The target is a four-helix bundle protein, or possibly one domain of it, from a Candidatus Aminicenantes bacterium.

Target sequence: MPRIKTTKKHFEIFKIEAERWIRQLGLTEWEVYYSHCKLRLKAQCKYNLIGRNATISLSTEYIDDSIDYDLESDIKRSAFHEVCELLLGPLESMVVQRYALGADDVREETHRIIRRLENFVSNIYKKEHGKSKKCQLQKK

Starting binder: NKELRRLLKEWIRKLNKHHREGKKAGKKAKSKKEAKKAFRKTVKKIHKDLEEFIRKSEEEVERNQ

Folding the sequences together gives this model.
Amino acid sequence: MPRIKTTKKHFEIFKIEAERWIRQLGLTEWEVYYSHCKLRLKAQCKYNLIGRNATISLSTEYIDDSIDYDLESDIKRSAFHEVCELLLGPLESMVVQRYALGADDVREETHRIIRRLENFVSNIYKKEHGKSKKCQLQKK
Amino acid sequence: NKELRRLLKEWIRKLNKHHREGKKAGKKAKSKKEAKKAFRKTVKKIHKDLEEFIRKSEEEVERNQ
Repeated sequence: MPRIKTTKKHFEIFKIEAERWIRQLGLTEWEVYYSHCKLRLKAQCKYNLIGRNATISLSTEYIDDSIDYDLESDIKRSAFHEVCELLLGPLESMVVQRYALGADDVREETHRIIRRLENFVSNIYKKEHGKSKKCQLQKK
Repeated sequence: NKELRRLLKEWIRKLNKHHREGKKAGKKAKSKKEAKKAFRKTVKKIHKDLEEFIRKSEEEVERNQ
């Protein structure tokens, strides 16, 4: 199945966006490394809370799931998603220290928060651009 | 936007407080049920503050239109 390839320029956009959100969300004490590698997902965040280090990765291939004419916007959304994973990492750790809670339960609650944040960012963008439907005529 | 950035910083401050309090409550839990209850309580607090942050942020955007 065909996949959309991401370039070195896409990776730079990803890093710049992630670094901006790291500063805005107060995560500058984290030692963050970036990787551009093949993944099953669009992006990934792996972190170590004890050492306060993380690797935020962009996949070299996006899954072909439709006509996505705004790849750059999706890369920025992916960067925000992975930084939110880092932001909410302490939530995942707070119960695991002593008792093995189901990893799926913690992931589910973390992702509910992330989805609300993503929806908020999307809604603010729509309001600031005043009915972006006017801009659809310009895509042609 | 300065006000949106201020509101975000305020929400982040509250989030960090909830993480600290939730971690403390989780360490004191004496069973899996107590740990799960502490986690869910922390999540509820985070969502409540998030809803307020979103509401205030959307009001600020409307005010600037």

This 65-residue minibinder has two helices joined by a loop. Helix 1 lies against target Leu25, Leu87 and Pro90, the loop meets target Arg98 and Tyr99, and helix 2 runs from target Asp105 to Lys127. Each design is compared with the incumbent, the best design so far. All structures and effects described here are computed, not measured.

## Design 1

Would K23Y tighten or loosen the grip on the target?

Result: Neither, the prediction suggests. Binder Lys23, in helix 1, only grazes target Met94 and Gln97. Tyrosine packs against Met94, and binder Thr42 gains contact with target Leu91, but to no evident benefit.

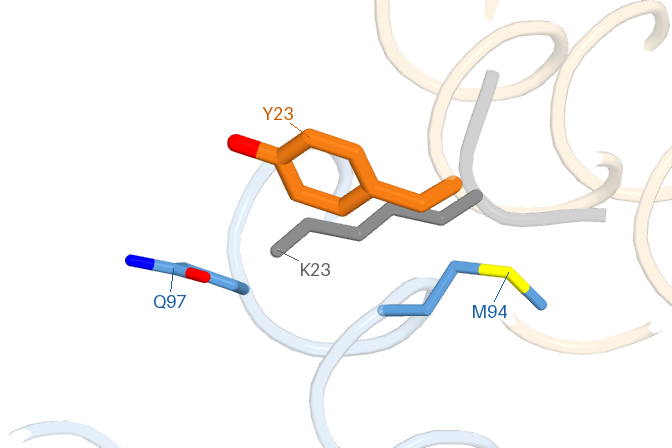
K23Y beside target Met94 and Gln97, with the old side chain gray, the new one orange and target residues blue. Throughout, dashed lines are the polar contacts of just the one model drawn; some don't hold up in repeat predictions, and the text doesn't count them.

## Design 2

What does A38I do to the strength of the complex?

Result: Nothing notable is predicted. Binder Ala38, in helix 2, hardly reaches target Met94, and the larger isoleucine does no more.

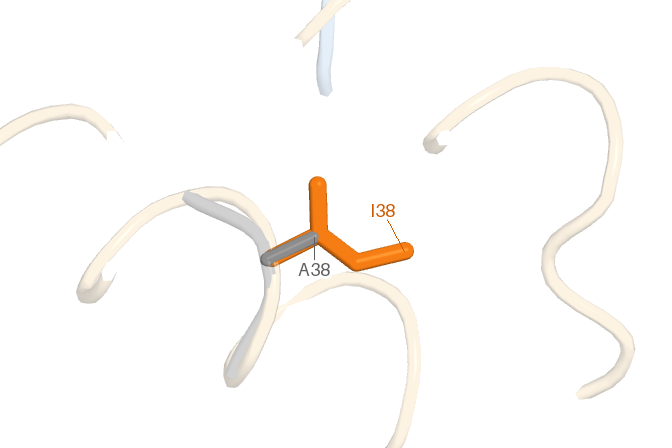
A38I, with no target residue close enough to be drawn.

## Design 3

Is F39L tolerated without loss of affinity?

Result: No, predicted affinity falls. Binder Phe39, in helix 2, packs against target Leu91, Met94, Val95, Val106 and Glu109. Leucine keeps only Leu91 and Val95, apparently too small to span this largely hydrophobic patch. Backbone hydrogen bonds from binder Lys30 and Ser31 to target Tyr99 also go.

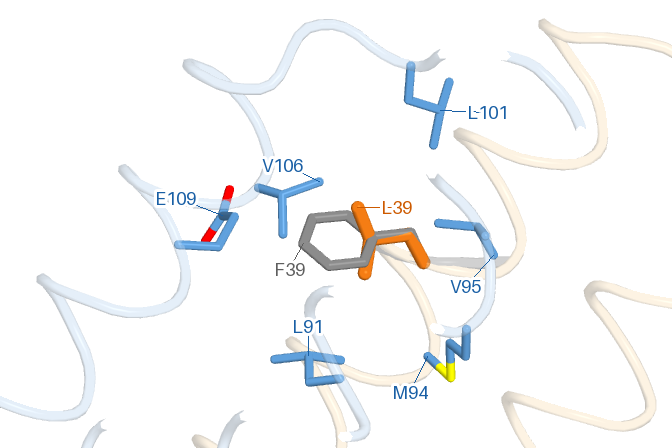
F39L among target Leu91, Met94, Val95, Leu101, Val106 and Glu109.

## Design 4

Would dropping L15N mean missing a better binder?

Result: No, predicted binding declines sharply. Binder Leu15, in helix 1, rests on target Leu87 and Leu88. With asparagine, the complex cannot be modelled reliably, probably because a polar amide is a poor partner for these leucines.

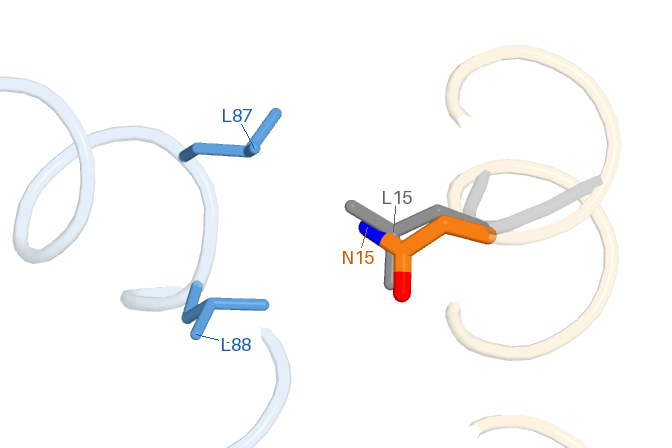
L15N beside target Leu87 and Leu88.

## Design 5

Would K27Q/A29S tighten or loosen the grip?

Result: Likely neither, as modelled. At the end of binder helix 1, Gln27 keeps lysine's backbone hydrogen bond to target Arg98. In the loop, Ser29 keeps alanine's bond to target Tyr99 and adds one to Arg98, while binder Lys30 loses its bond to Tyr99. Backbone bonding may depend little on these side chains.

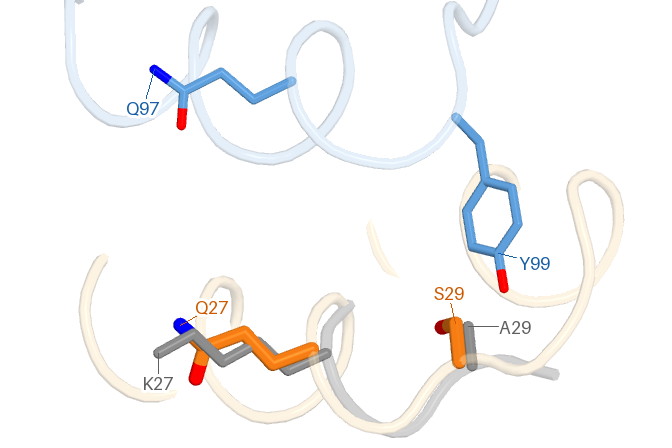
K27Q/A29S near target Gln97 and Tyr99.

## Design 6

What does I54K do to the strength of the complex?

Result: It is predicted to weaken it. Binder Ile54, in helix 2, packs on target Phe120. Lysine still reaches the ring, but contacts elsewhere are lost, including binder His47 with target Arg112 and binder Val61 with target Ile124. A flexible, positive side chain may sit poorly by Phe120 and the nearby target Arg116.

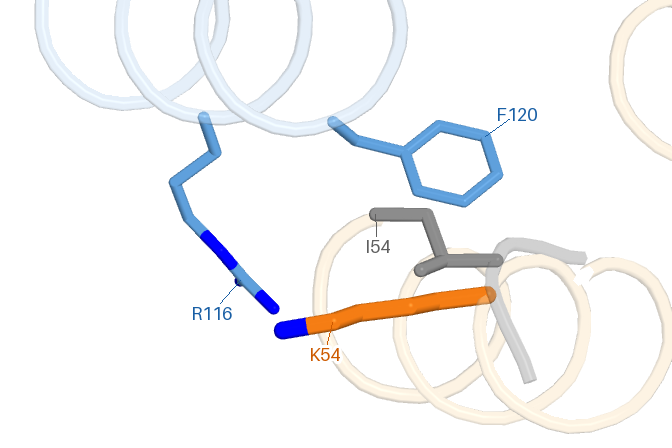
I54K beside target Arg116 and Phe120.

## Design 7

Is G26A tolerated without loss of affinity?

Result: Yes, with predicted affinity essentially unchanged. Binder Gly26, in helix 1, just brushes target Met94. Alanine's methyl group packs against it but seems to add little.

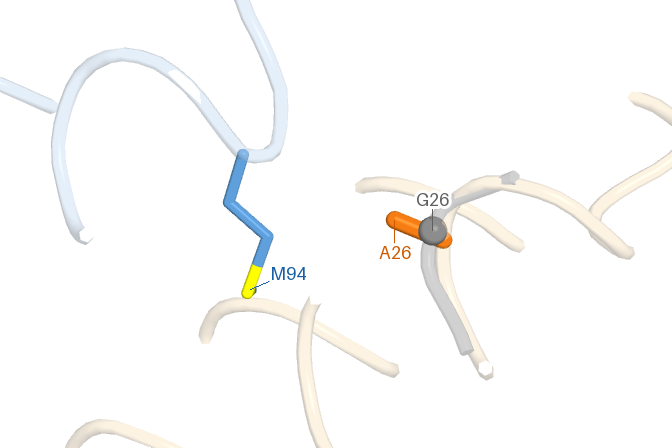
G26A beside target Met94.

## Design 8

Would leaving out S31V/E58R mean missing a better binder?

Result: No, binding is expected to be far poorer. Binder Ser31, in the loop, has a backbone hydrogen bond to target Tyr99, and binder Glu58, in helix 2, skims target Asn123, Ile124 and Lys127. The variant yields no dependable pose. Arginine might repel Lys127, or valine might disturb the loop; the effects cannot be separated.

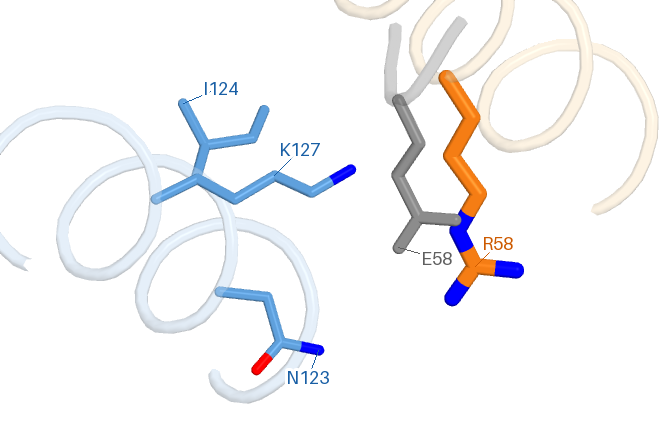
E58R near target Asn123, Ile124 and Lys127.

## Design 9

Would K30L/S57D tighten or loosen the grip?

Result: Loosen it greatly, according to the prediction. Binder Lys30, in the loop, bonds through the backbone to target Tyr99, and binder Ser57, in helix 2, packs on target Phe120. The variant cannot be placed with confidence. Burying aspartate's charge against the ring could be costly, though K30L may also contribute.

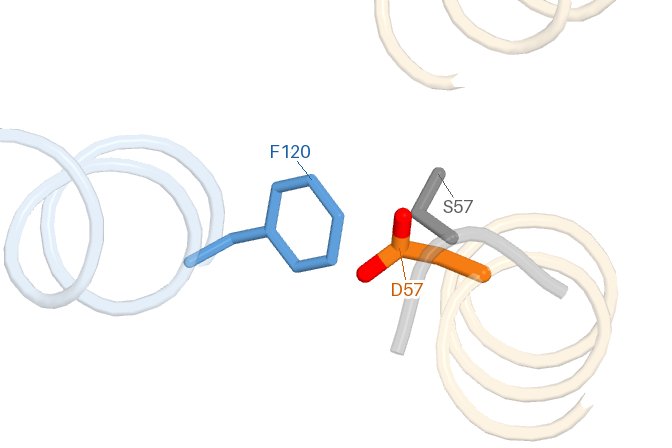
S57D beside target Phe120.

## Design 10

What does K27S do to the strength of the complex?

Result: Little, in the model. Serine at the end of binder helix 1 loses lysine's backbone hydrogen bond to target Arg98, and binder Lys30 and Ser31 lose theirs to target Tyr99. These bonds appear dispensable, so the starting design remains the incumbent.

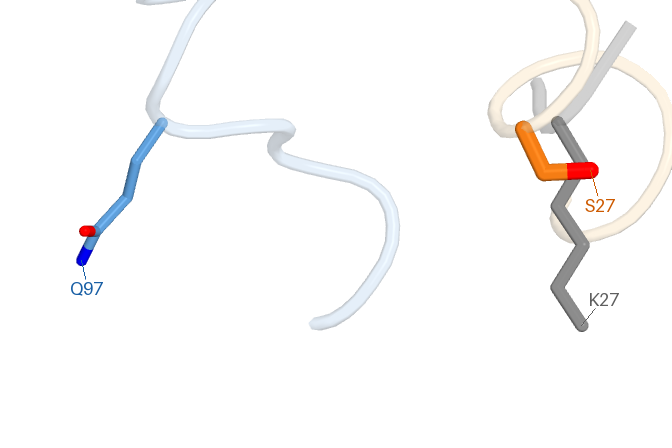
K27S near target Gln97.

## Design 11

Is R40Y tolerated without loss of affinity?

Result: Yes, and predicted affinity even improves. Binder Arg40, in helix 2, has no lasting contact with the target, whereas tyrosine packs against target Glu109. Its ring plausibly extends the interface beside binder Phe39. This design becomes the incumbent.

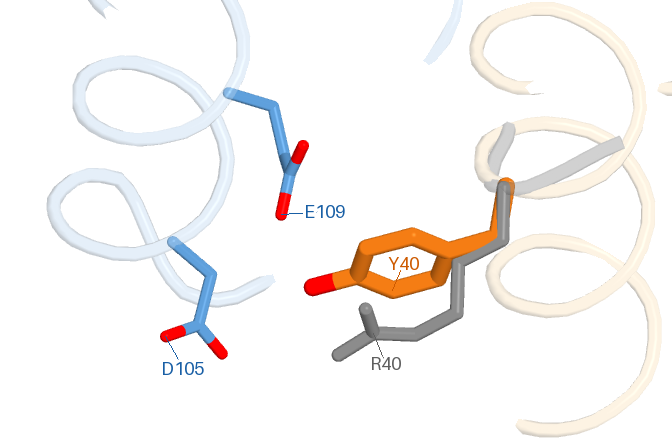
R40Y near target Asp105 and Glu109.

## Design 12

Would dropping F53K mean missing a better binder?

Result: No, predicted binding drops steeply. Binder Phe53, in helix 2, packs on target Phe120, and with lysine no trustworthy pose emerges. As at position 54, a positive charge seems a poor substitute for a hydrophobic partner to this ring.

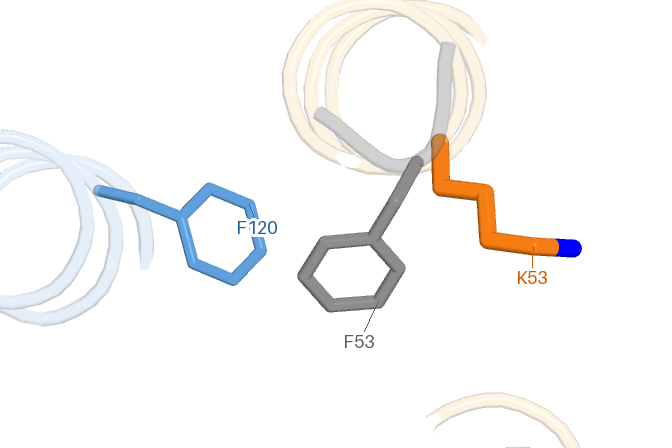
F53K, laid onto the incumbent's pose, beside target Phe120.

## Design 13

Would H19Q/K23Q tighten or loosen the grip?

Result: It is expected to tighten it. In binder helix 1, His19 packs on target Pro90 and Leu91, while Lys23 only grazes target Met94. Gln19 still meets Pro90 and hydrogen bonds to the backbone of target Leu87 and Leu91. Gln23 packs on Pro90 and hydrogen bonds to target Ser93. The amides probably satisfy polar groups within this hydrophobic surface, though neither mutation can be credited alone. Both join R40Y in the new incumbent.

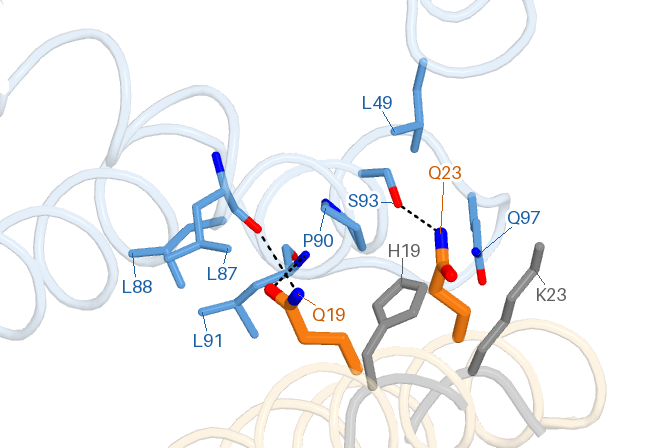
H19Q/K23Q among target Leu49, Leu87, Leu88, Pro90, Leu91, Ser93 and Gln97.

## Design 14

What does L8G do to the strength of the complex?

Result: It weakens the modelled complex. Binder Leu8, early in helix 1, packs on target Leu25. Glycine gives up that hydrophobic contact and may also destabilize the helix.

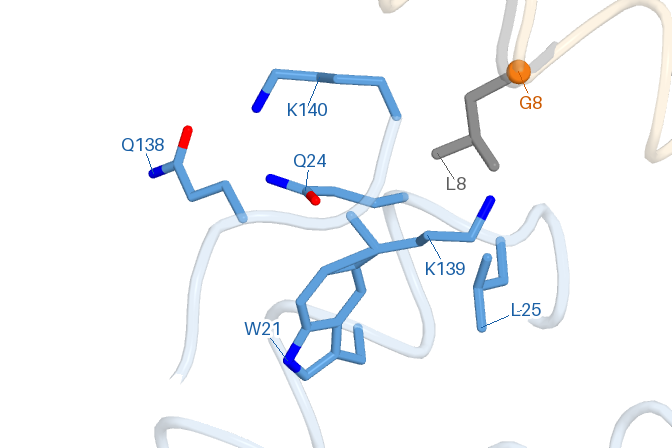
L8G near target Trp21, Gln24 and Leu25.

## Design 15

Is Q19L tolerated without loss of affinity?

Result: No, some computed affinity is lost. Leucine in binder helix 1 packs on target Pro90 and Leu91 but cannot make glutamine's hydrogen bonds to the target backbone. Binder Gln23 also stops packing on Pro90. Packing alone appears insufficient here.

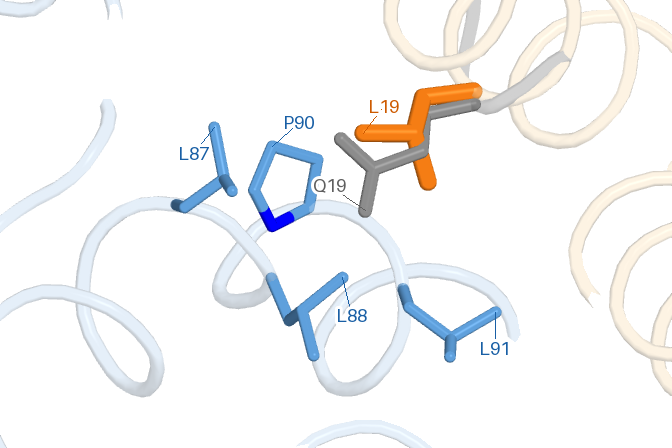
Q19L among target Leu87, Leu88, Pro90 and Leu91.

## Design 16

Would leaving out E51D mean missing a better binder?

Result: Yes, it is predicted to bind better. Binder Glu51, in helix 2, packs against target Arg116 and forms a salt bridge with it. Aspartate keeps only the bridge, so the contacts do not explain the gain; perhaps the shorter side chain gives up less freedom on binding. E51D is carried into the new incumbent.

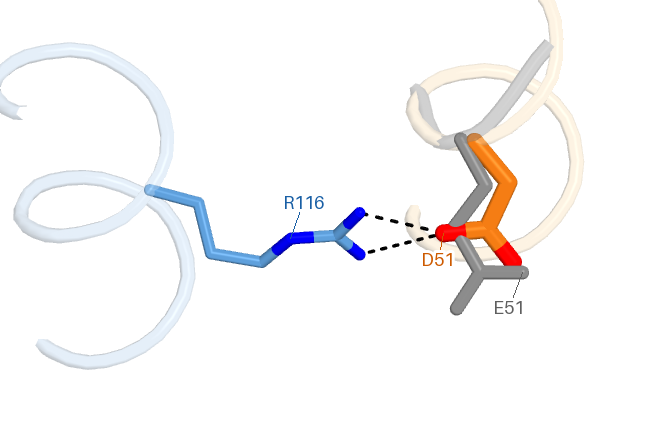
E51D beside target Arg116.

## Design 17

Would I12V tighten or loosen the grip?

Result: Probably neither, by the prediction. Binder Ile12, in helix 1, packs on target Leu25 and Leu87. The smaller valine keeps only Leu25, which seems enough. The incumbent stays.

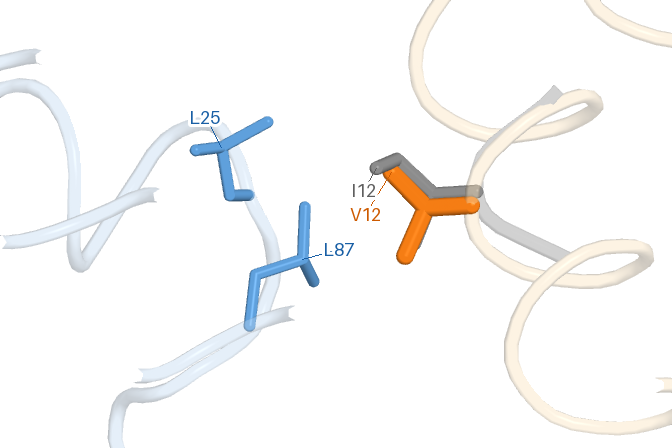
I12V beside target Leu25 and Leu87.

## What the target wants

The best design is Design 16, which carries H19Q/K23Q/R40Y/E51D and is predicted to bind far better than the starting design, with a confidently modelled interface.

Final binder: NKELRRLLKEWIRKLNKHQREGQKAGKKAKSKKEAKKAFYKTVKKIHKDLDEFIRKSEEEVERNQ

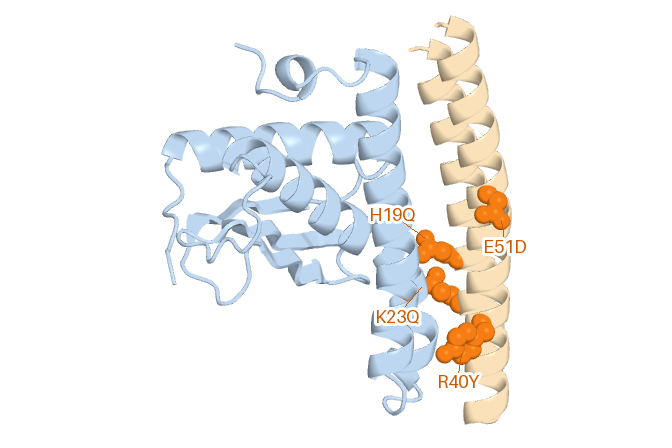
The final complex, with the target pale blue, the binder pale orange and side chains that differ from the start as orange spheres.

The predictions favor hydrophobic anchors along both binder helices: Leu8 on target Leu25, Leu15 on target Leu87 and Leu88, the large ring of Phe39 across the patch around target Met94, and Phe53 and Ile54 on target Phe120.

Around these anchors, they favor binder Gln19 and Gln23 together, hydrogen bonding near target Pro90, binder Tyr40 against target Glu109, and a short acid, binder Asp51, paired with target Arg116. Binder positions 12, 26, 27, 29 and 38 accept the modest changes tried, and extra packing on target Met94 from position 23 or 26 brings no clear predicted gain.

They argue against shrinking binder Leu8 or Phe39, making position 15 polar, replacing Gln19 with a purely hydrophobic side chain, and placing charge against target Phe120. The pairs S31V/E58R and K30L/S57D are also best avoided, although the responsible mutation in each is unknown.